The target is a PD-(D/E)XK endonuclease-like domain-containing protein from Florenciella sp. virus SA2.

Target sequence: MAQMITPIPLSQKNAHERDVHIHFEENGHKYSINGDMTFTSVTTWLKKFFRPFNGDIIIDRMMASSKWPSNKYYGMTKQEIKNLWRQNGDEAAKLGTAMHKSIEDYYNGQPIQYDSFEMKCFEEFVLDHPLVPYRTEWTVYDEDLKLCGSIDMLFINDDGTLSIYDWKRCKAMELDSDYNKYALPPIQTVPDTNYWHYTIQLNAYKYILERNYGFKVKELVLIAIHPELDKTYQKFVVPFMDMAPLFGL

Starting minibinder: MSNFLLGFTDKEIDLLLTMDATPEEKIKRQIKNLEKLIKSSKKYIKDGNEGFEDVLRYYKRKLKKVKKQ

Here is the predicted structure of the unmutated complex.
Amino acid sequence: MAQMITPIPLSQKNAHERDVHIHFEENGHKYSINGDMTFTSVTTWLKKFFRPFNGDIIIDRMMASSKWPSNKYYGMTKQEIKNLWRQNGDEAAKLGTAMHKSIEDYYNGQPIQYDSFEMKCFEEFVLDHPLVPYRTEWTVYDEDLKLCGSIDMLFINDDGTLSIYDWKRCKAMELDSDYNKYALPPIQTVPDTNYWHYTIQLNAYKYILERNYGFKVKELVLIAIHPELDKTYQKFVVPFMDMAPLFGL
Amino acid sequence: MSNFLLGFTDKEIDLLLTMDATPEEKIKRQIKNLEKLIKSSKKYIKDGNEGFEDVLRYYKRKLKKVKKQ
């Protein structure tokens, strides 16, 4: 027997009764929960705690600098710089999406290719961490908060607790800002960096799972993979945060 | 990099925003900011947020590196 049977998908093996209430509406790219279209994604919801990115302000500051003639963008118009930034972001998003899909396929017993840098880093992660997969790309929600989100990866521990893992294709995981950027009230002691955005995101998932799904979450983990990193992958076990202030509770 | 459609790291944005600062001014700013973050991390630990020990260790290590410059 050369080819094995396809294993049962994790979403079927570890289905949850709440899964049946979630429907994705393609025309609006929105989820409904029991027909309710008013849910906000965790990633959208967390934006209210941070100042929005404003490329115009950044470009204006660069062009007003006495060092503008030596800037790598010198000779470009504002619109040309914005277009370049959008193109770079779109490419990064496509590569991140492809990586997430391949990792999901791996844990659901589908064949994957290891010839990309990202997937070679993931292969090292798998060898180092023989974790038991529970769910991939799991959409979860909280009715009282009107929040929903898709959790990248859940592993189950020997004691029945869950560990939340999140795969990030990013050049660096930054815990502090050299420009001293901070979150907005009520969490103004939290730096405005990708590490802290992701930490809040994972803590929101922990809250939803523990309150609505009957699980206990043991740890929250970020895995950074990028060709420009010095190492293959980087692992960050992030802190638990008291979410009550962020939820207005 | 959630919410950064432009593909920047936080460090890249910070470098753009501080391009007029001297190296000495950048170091002084980093030291002051890291000392603030160490203080707040210690408060989180005291308040029972135990996962902040690794965060505190990171900021202390980075502070030592910055002071050696």
């Amino acid at each position: 027997m050369a080819q094995m049977i396809t294993p049962i998908p994790l979403s079927q093996k570890n289905a949850h009764e709440r899964d049946v209430h979630i429907h994705f509406e393609e025309n609006g790219h929105k989820y409904s929960i029991n027909g309710d279209m008013t849910f906000t994604s965790v990633t959208t919801w967390l934006k209210k705690f941070f100042r929005p990115f404003n490329g115009d302000i950044i470009i204006d500051r660069m062009m007003a600098s006495s060092k503008w003639p030596s800037n790598k963008y010198y000779g470009m118009t504002k619109q040309e710089i914005k277009n370049l930034w959008r193109q770079n972001g779109d490419e990064a998003a496509k590569l991140g999406t492809a990586m997430h899909k391949s990792i999901e396929d791996y844990y659901n017993g589908q064949p994957i290719q290891y010839d990309s840098f990202e997937m070679k880093c993931f292969e090292e992660f798998v060898l180092d961490h023989p974790l038991v997969p529970y769910r991939t790309e799991w959409t979860v929600y909280d009715e009282d908060l009107k929040l929903c989100g898709s959790i990248d990866m859940l592993f189950i521990n020997d004691d029945g607790t869950l560990s939340i893992y999140d795969w990030k294709r990013c050049k660096a995981m930054e815990l502090d800002s050299d420009y001293n950027k901070y979150a907005l009230p009520p969490i103004q002691t939290v730096p405005d960096t990708n590490y802290w955005h992701y930490t809040i995101q994972l803590n929101a998932y922990k809250y939803i799972l523990e309150r609505n799904y009957g699980f206990k979450v043991k740890e929250l983990v970020l895995i950074a993979i990028h060709p420009e990193l010095d190492k293959t992958y980087q692992k960050f076990v992030v802190p638990f945060m008291d979410m009550a202030p962020l939820f207005g509770l | 990099m959630s919410n950064f459609l432009l593909g920047f790291t936080d460090k890249e944005i910070d470098l753009l925003l501080t391009m007029d600062a001297t190296p000495e001014e950048k170091i002084k700013r980093q030291i002051k900011n890291l000392e603030k973050l160490i203080k707040s991390s210690k408060k989180y630990i005291k308040d029972g947020n135990e996962g902040f020990e690794d965060v505190l260790r990171y900021y202390k290590r980075k502070l030592k590196k910055v002071k050696k410059q």

Every structure and binding outcome here is computed, and none is measured.

Round 1 makes the binder substitutions p.Met19Asp and p.Arg29Trp, and predicted affinity is sharply down. Loop residue Met19 lies against target Met62 and Ser65 and hydrogen-bonds through its backbone to target Lys67, whereas the short, charged aspartate finds no lasting partner. In helix 2, Trp29 only grazes target Asn180, where arginine had packed. The binder shifts, losing contacts at its Phe4, Phe8 and Thr9. The starting design remains the running best.

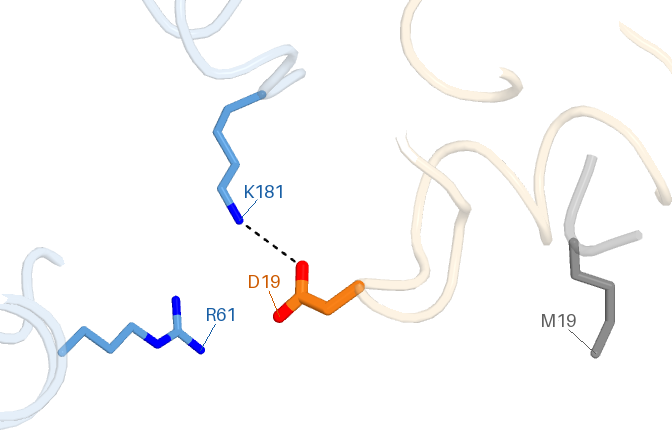
Binder p.Met19Asp with target Arg61 and Lys181, the old binder overlaid on the new pose (old side chain gray, new orange, target residues blue). Each close-up shows one of several predicted models, with close polar atoms joined by dashes; the text goes by what most predictions agree on, which may be fewer bonds.

In round 2, the p.Leu16Thr and p.Leu37Tyr variant, modelled with the target, is seemingly a much weaker binder. Leu16 in helix 1 rests on target Ile58 and Met62, but threonine merely brushes target Arg61. Leu37 in helix 2 fits against target Asp176, Tyr182 and Pro191, but tyrosine holds no stable contact, and the binder moves. Threonine may be too small and polar for its site, or tyrosine too bulky.

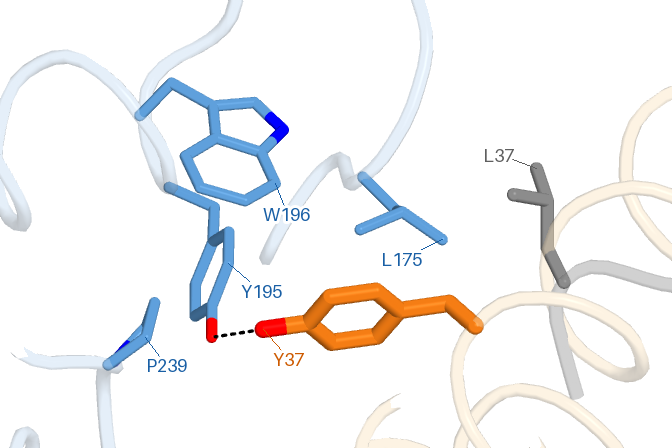
Binder p.Leu37Tyr with target Leu175, Tyr195, Trp196 and Pro239, the old binder overlaid on the new pose.

Round 3 pairs p.Asn49Asp with p.Lys62Glu, and the predicted consequence for complex formation is a large loss. The variant cannot be placed reliably on the target. Loop residue Asn49 hardly reaches target Phe240, while Lys62 in helix 3 forms a salt bridge with target Asp176. Replacing that attraction with repulsion is the likelier cause, although the pairing leaves this unproven.

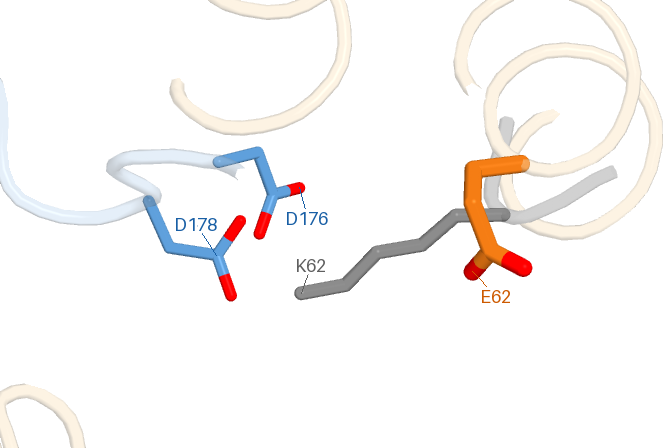
Binder p.Lys62Glu with target Asp176 and Asp178.

Round 4 brings p.Asp14Asn and p.Tyr59Phe, and computed affinity falls steeply. No dependable complex emerges. Asp14 in helix 1 hydrogen-bonds to target Ser177 and the Asp178 backbone, and forms a salt bridge with target Lys181 that neutral asparagine cannot make. Tyr59 in helix 3 hydrogen-bonds to target Trp196 and the Leu175 backbone, and phenylalanine lacks its hydroxyl. Either loss could be responsible.

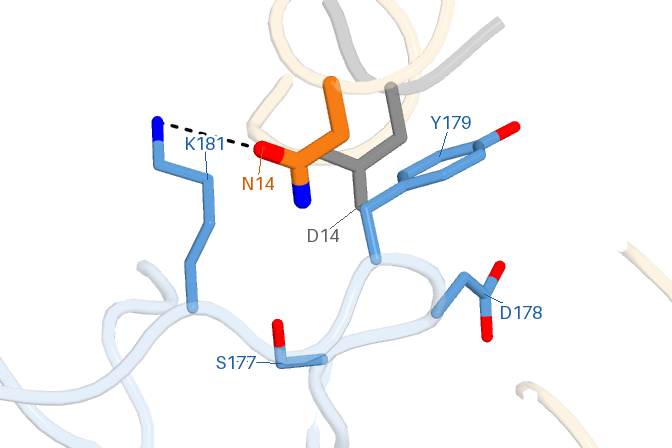
Binder p.Asp14Asn with target Ser177, Asp178, Tyr179 and Lys181.

The round 5 variant, p.Val55Ile with p.Tyr59Ile, is modelled as a far weaker binder. Its position on the target is again uncertain. Val55 in helix 3 nestles against target Tyr195, Trp196 and Pro239, where isoleucine needs more room. Ile59 gives up both ring and hydroxyl. This round and the previous one both remove that hydroxyl, which suggests it matters, though neither isolates it.

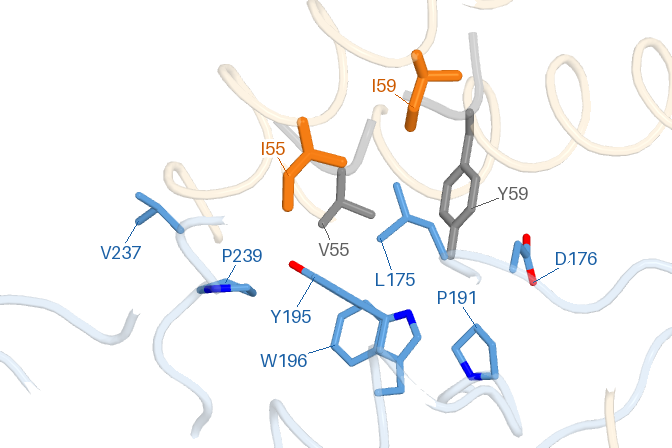
Binder p.Val55Ile and p.Tyr59Ile with target residues including Leu175, Tyr195, Trp196 and Pro239.

Round 6 introduces p.Leu6Ile and p.Tyr44Trp, and the predicted consequence is a gain. In the N-terminal loop, Leu6 only skims target Gly89, whereas isoleucine packs against target Trp85. In helix 2, Tyr44 scarcely meets target Thr189, whereas the larger tryptophan reaches target Met241. Nearby, binder Asn49 and Glu50 gain hydrogen bonds to the backbone of target Asp242 and Phe240, respectively, though binder Val55 leaves target Tyr195. Turning marginal contacts into hydrophobic packing plausibly explains the gain. Both substitutions enter the running best.

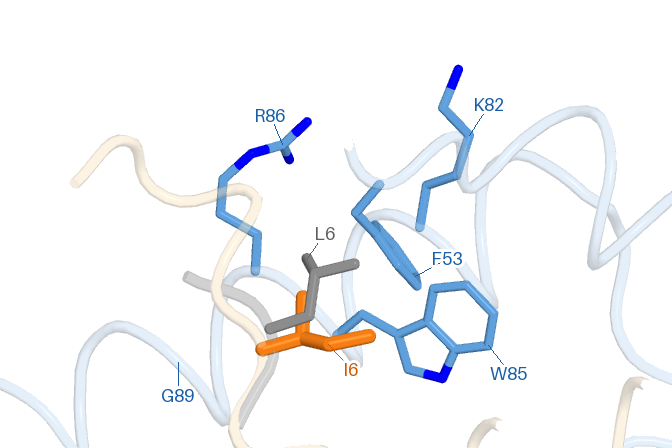
Binder p.Leu6Ile with target residues including Phe53, Trp85 and Gly89.

With p.Ser2Phe and p.Asp10Thr in round 7, predicted affinity is up. Ser2 makes only glancing contact with target Lys47, while phenylalanine settles against target Lys47, Phe50 and His197. In helix 1, Asp10 lies against target Glu174 and Thr193 and bonds to the Asn194 backbone. Threonine instead hydrogen-bonds to target Glu174 and packs on target Ser177, and a neutral hydroxyl probably suits this acidic neighbor better. Binder Met1 also gains backbone hydrogen bonds with target Arg51 and Phe53. The pair shares the credit and is carried forward.

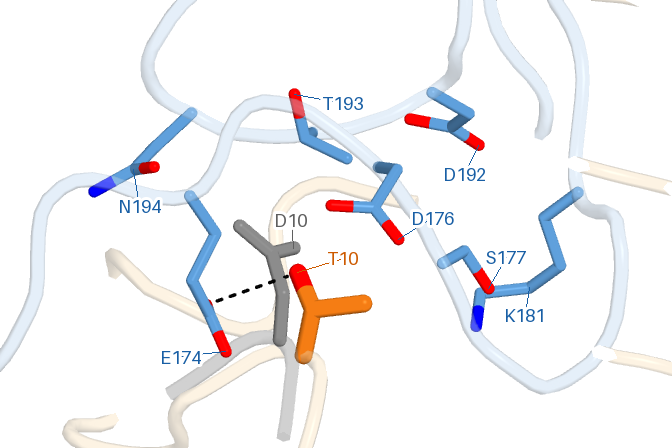
Binder p.Asp10Thr with target residues including Glu174, Ser177, Thr193 and Asn194.

In round 8, the p.Leu17Gln and p.Leu34Arg variant appears in the model to bind far more weakly. It finds no trustworthy placement. Leu17 in helix 1 covers target Tyr179, an aromatic surface that polar glutamine may suit less well. Leu34 in helix 2 has little contact with target Asp176, so the interface does not explain its part. Arginine there might disturb the binder's own fold.

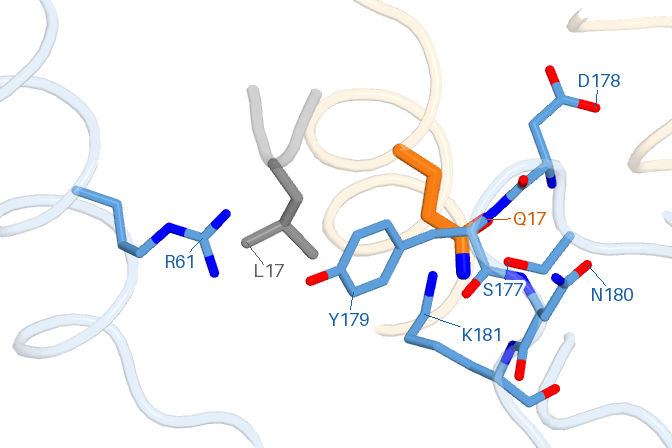
Binder p.Leu17Gln with target residues including Arg61 and Tyr179, the variant overlaid on the earlier pose.

Round 9 combines p.Thr9Phe and p.Leu37Phe, with a large predicted loss in complex formation. Loop residue Thr9 sits against target Lys171 and Ala172, but phenylalanine keeps no consistent contact. The binder docks differently, with Phe37 on target Leu175 and Trp196 instead of Asp176, Tyr182 and Pro191. Both aromatic replacements of Leu37 thus accompany a displaced binder, suggesting a site too tight for a ring.

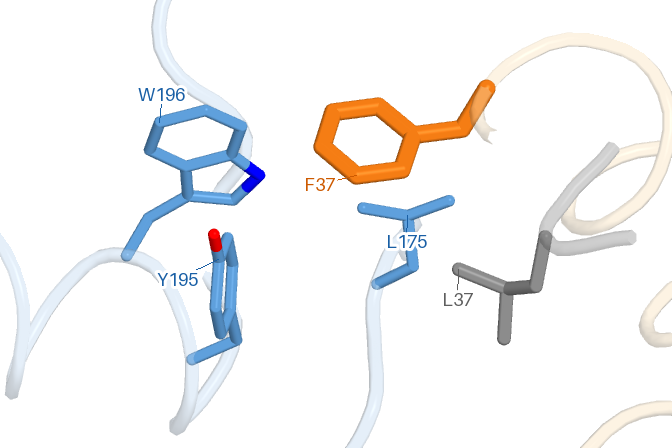
Binder p.Leu37Phe with target Leu175, Tyr195 and Trp196, the old binder overlaid on the new pose.

For p.Phe2Tyr and p.Met19Gln in round 10, computed affinity is essentially flat. Tyr2 keeps target Lys47 and His197, and trades packing on target Phe50 for a hydrogen bond to the Lys47 backbone. Gln19 loses target Met62 but retains Ser65 and the backbone bond to Lys67. Unlike the aspartate of round 1, this longer, neutral side chain seems tolerated, although opposing effects could cancel. Neither substitution is kept.

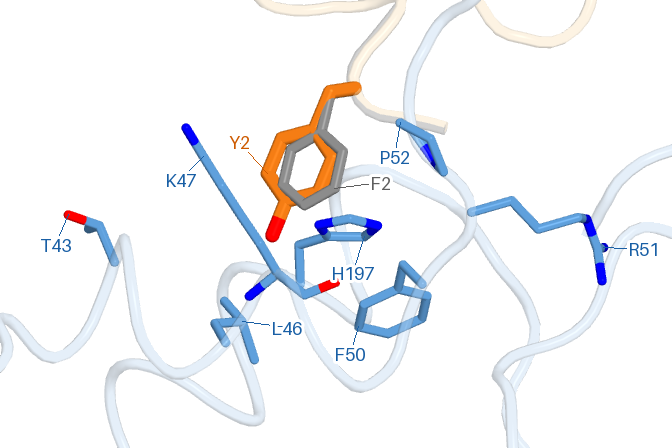
Binder p.Phe2Tyr with target residues including Lys47, Phe50 and His197.

The round 11 variant, p.Phe52Tyr with p.Val55Ile, is modelled as a weaker binder than the running best. In helix 3, Phe52 contacts target Trp196, Pro239 and Met241, and tyrosine loses Met241. Ile55 adds target Tyr195 to valine's contacts, yet binder Met1, Phe2 and Ile6 all lose interactions far away. Extra bulk on this face may tilt the binder. Since a complex is still predicted with Ile55, the collapse in round 5 points more toward Ile59.

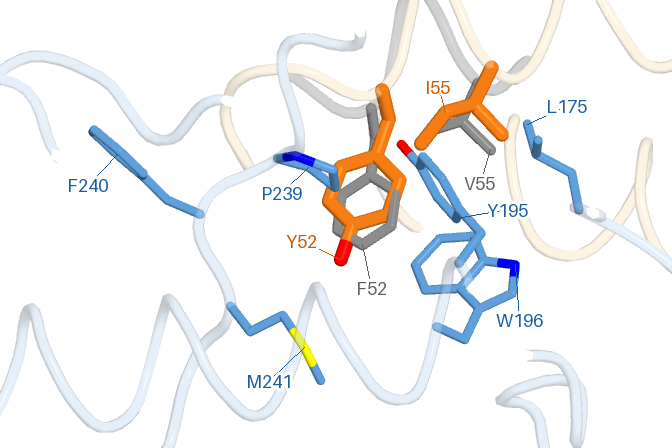
Binder p.Phe52Tyr and p.Val55Ile with target residues including Tyr195, Trp196, Pro239 and Met241.

Round 12 makes p.Leu17Ala and p.Glu50Asp, and the computed consequence is a loss. Ala17 still touches target Tyr179, though it offers less hydrophobic surface than leucine. In the loop before helix 3, Asp50 keeps the backbone bond to target Phe240 but loses glutamate's packing there. Binder Met1 also sheds contacts with target Arg51, Phe53 and Lys181. Either shortened side chain might loosen the fit.

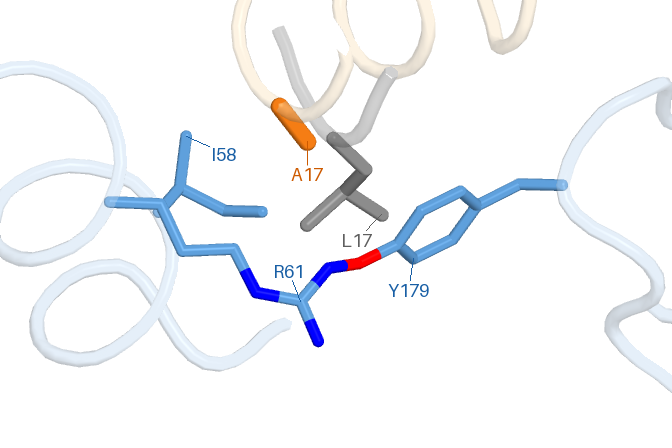
Binder p.Leu17Ala with target Ile58, Arg61 and Tyr179.

In round 13, with p.Phe4Asp and p.Asn49Thr, predicted affinity is far down. The model settles on no reliable arrangement. In the running best, loop residue Phe4 lies against target Asn194, His197 and Tyr198, a largely aromatic site where burying aspartate should be costly. Threonine may also be too short to preserve Asn49's hydrogen bond to the target Asp242 backbone.

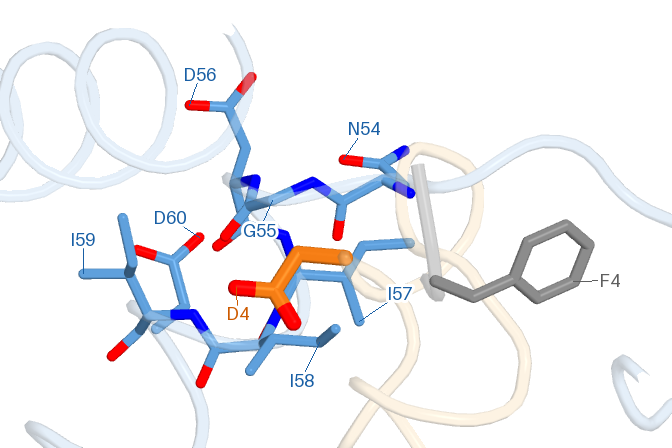
Binder p.Phe4Asp with target residues Asn54 to Asp60, the variant overlaid on the earlier pose.

The round 14 variant, p.Lys11Gln with p.Glu50Ala, is seemingly no different as a binder when modelled with the target. Position 11 in helix 1 bonds to target Glu174 through its backbone, and glutamine preserves this. Ala50 likewise keeps the backbone bond to target Phe240 while giving up the packing. These side chains appear to matter little, which shifts suspicion for round 12 toward Ala17. The running best is unchanged.

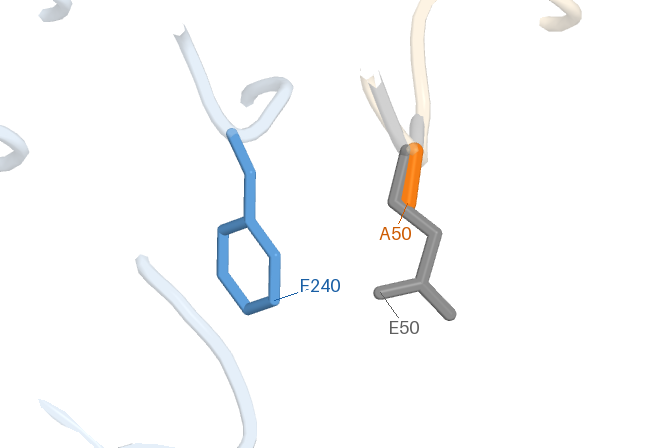
Binder p.Glu50Ala with target Phe240.

Round 15 pairs p.Ile6Val with p.Phe8Tyr in the N-terminal loop, for a predicted loss in complex formation. Ile6 packs on target Phe53 and Trp85, but the smaller valine meets target Ala92 instead. Tyr8 keeps phenylalanine's contact with target Trp85 and adds a hydrogen bond to target Asn88, while binder Met1 loses several interactions. The new bond apparently does not make up for the lost packing and anchoring.

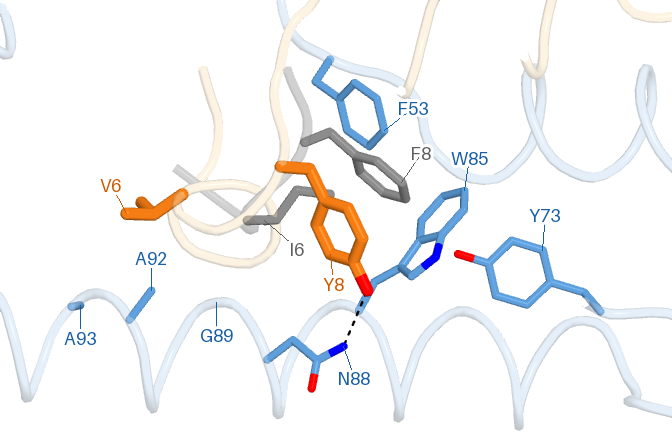
Binder p.Ile6Val and p.Phe8Tyr with target residues including Phe53, Trp85, Asn88 and Ala92.

Round 16 introduces p.Trp44Phe and p.Gly51Asn, and computed affinity drops sharply. No convincing complex is predicted. Phenylalanine may fall short of target Met241, which Trp44 reaches, but the starting design docks with tyrosine here, so that alone seems insufficient. Gly51 has only a faint contact with target Pro239. Its flexibility may be needed for the turn into helix 3.

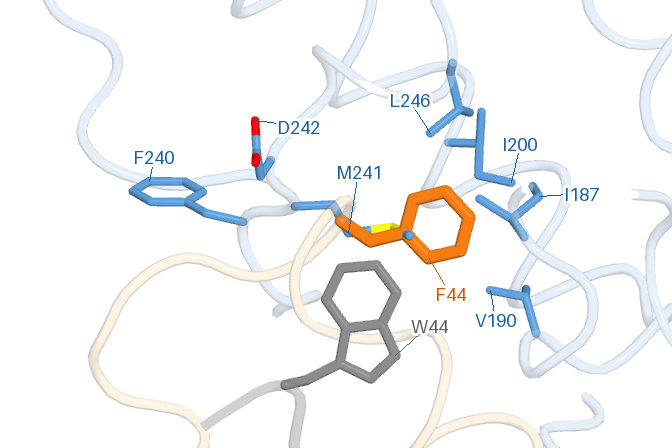
Binder p.Trp44Phe with target residues including Val190, Phe240 and Met241, the variant overlaid on the earlier pose.

The best design overall comes from round 7 and carries p.Ser2Phe, p.Leu6Ile, p.Asp10Thr and p.Tyr44Trp. It has a confidently modelled interface and is predicted to bind better than the starting design.

Final minibinder: MFNFLIGFTTKEIDLLLTMDATPEEKIKRQIKNLEKLIKSSKKWIKDGNEGFEDVLRYYKRKLKKVKKQ

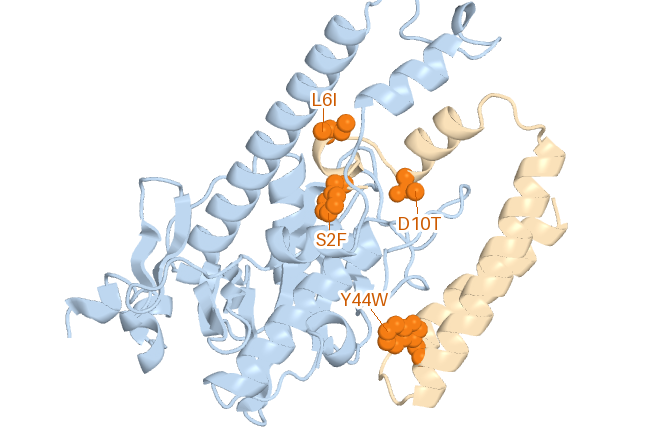
The final complex, with the target pale blue, the binder pale orange and the side chains that differ from the start as orange spheres.

Bearing in mind that every substitution was tested in a pair, the predictions favor hydrophobic anchors at both ends of the interface. At one end, binder positions 2 and 4 suit aromatic rings beside target His197, with Ile6 and Phe8 on target Trp85. At the other, binder Trp44, Phe52 and a compact Val55 cover target Trp196, Pro239 and Met241. They also favor leucine at binder positions 16, 17 and 37, against target Ile58, Tyr179 and Tyr182, respectively.

Along the target's 174–181 loop, the predictions favor matched polar partners from the binder: neutral Thr10 for Glu174, acidic Asp14 for Lys181, basic Lys62 for Asp176, and the Tyr59 hydroxyl for the Leu175 backbone. Binder positions 11 and 50, which bond through their backbones, look more permissive. The predictions argue against reversing the charge at binder position 62, placing aspartate at 4 or 19, putting rings at 37, shrinking the hydrophobic anchors, or altering Asn49 and Gly51 in the turn.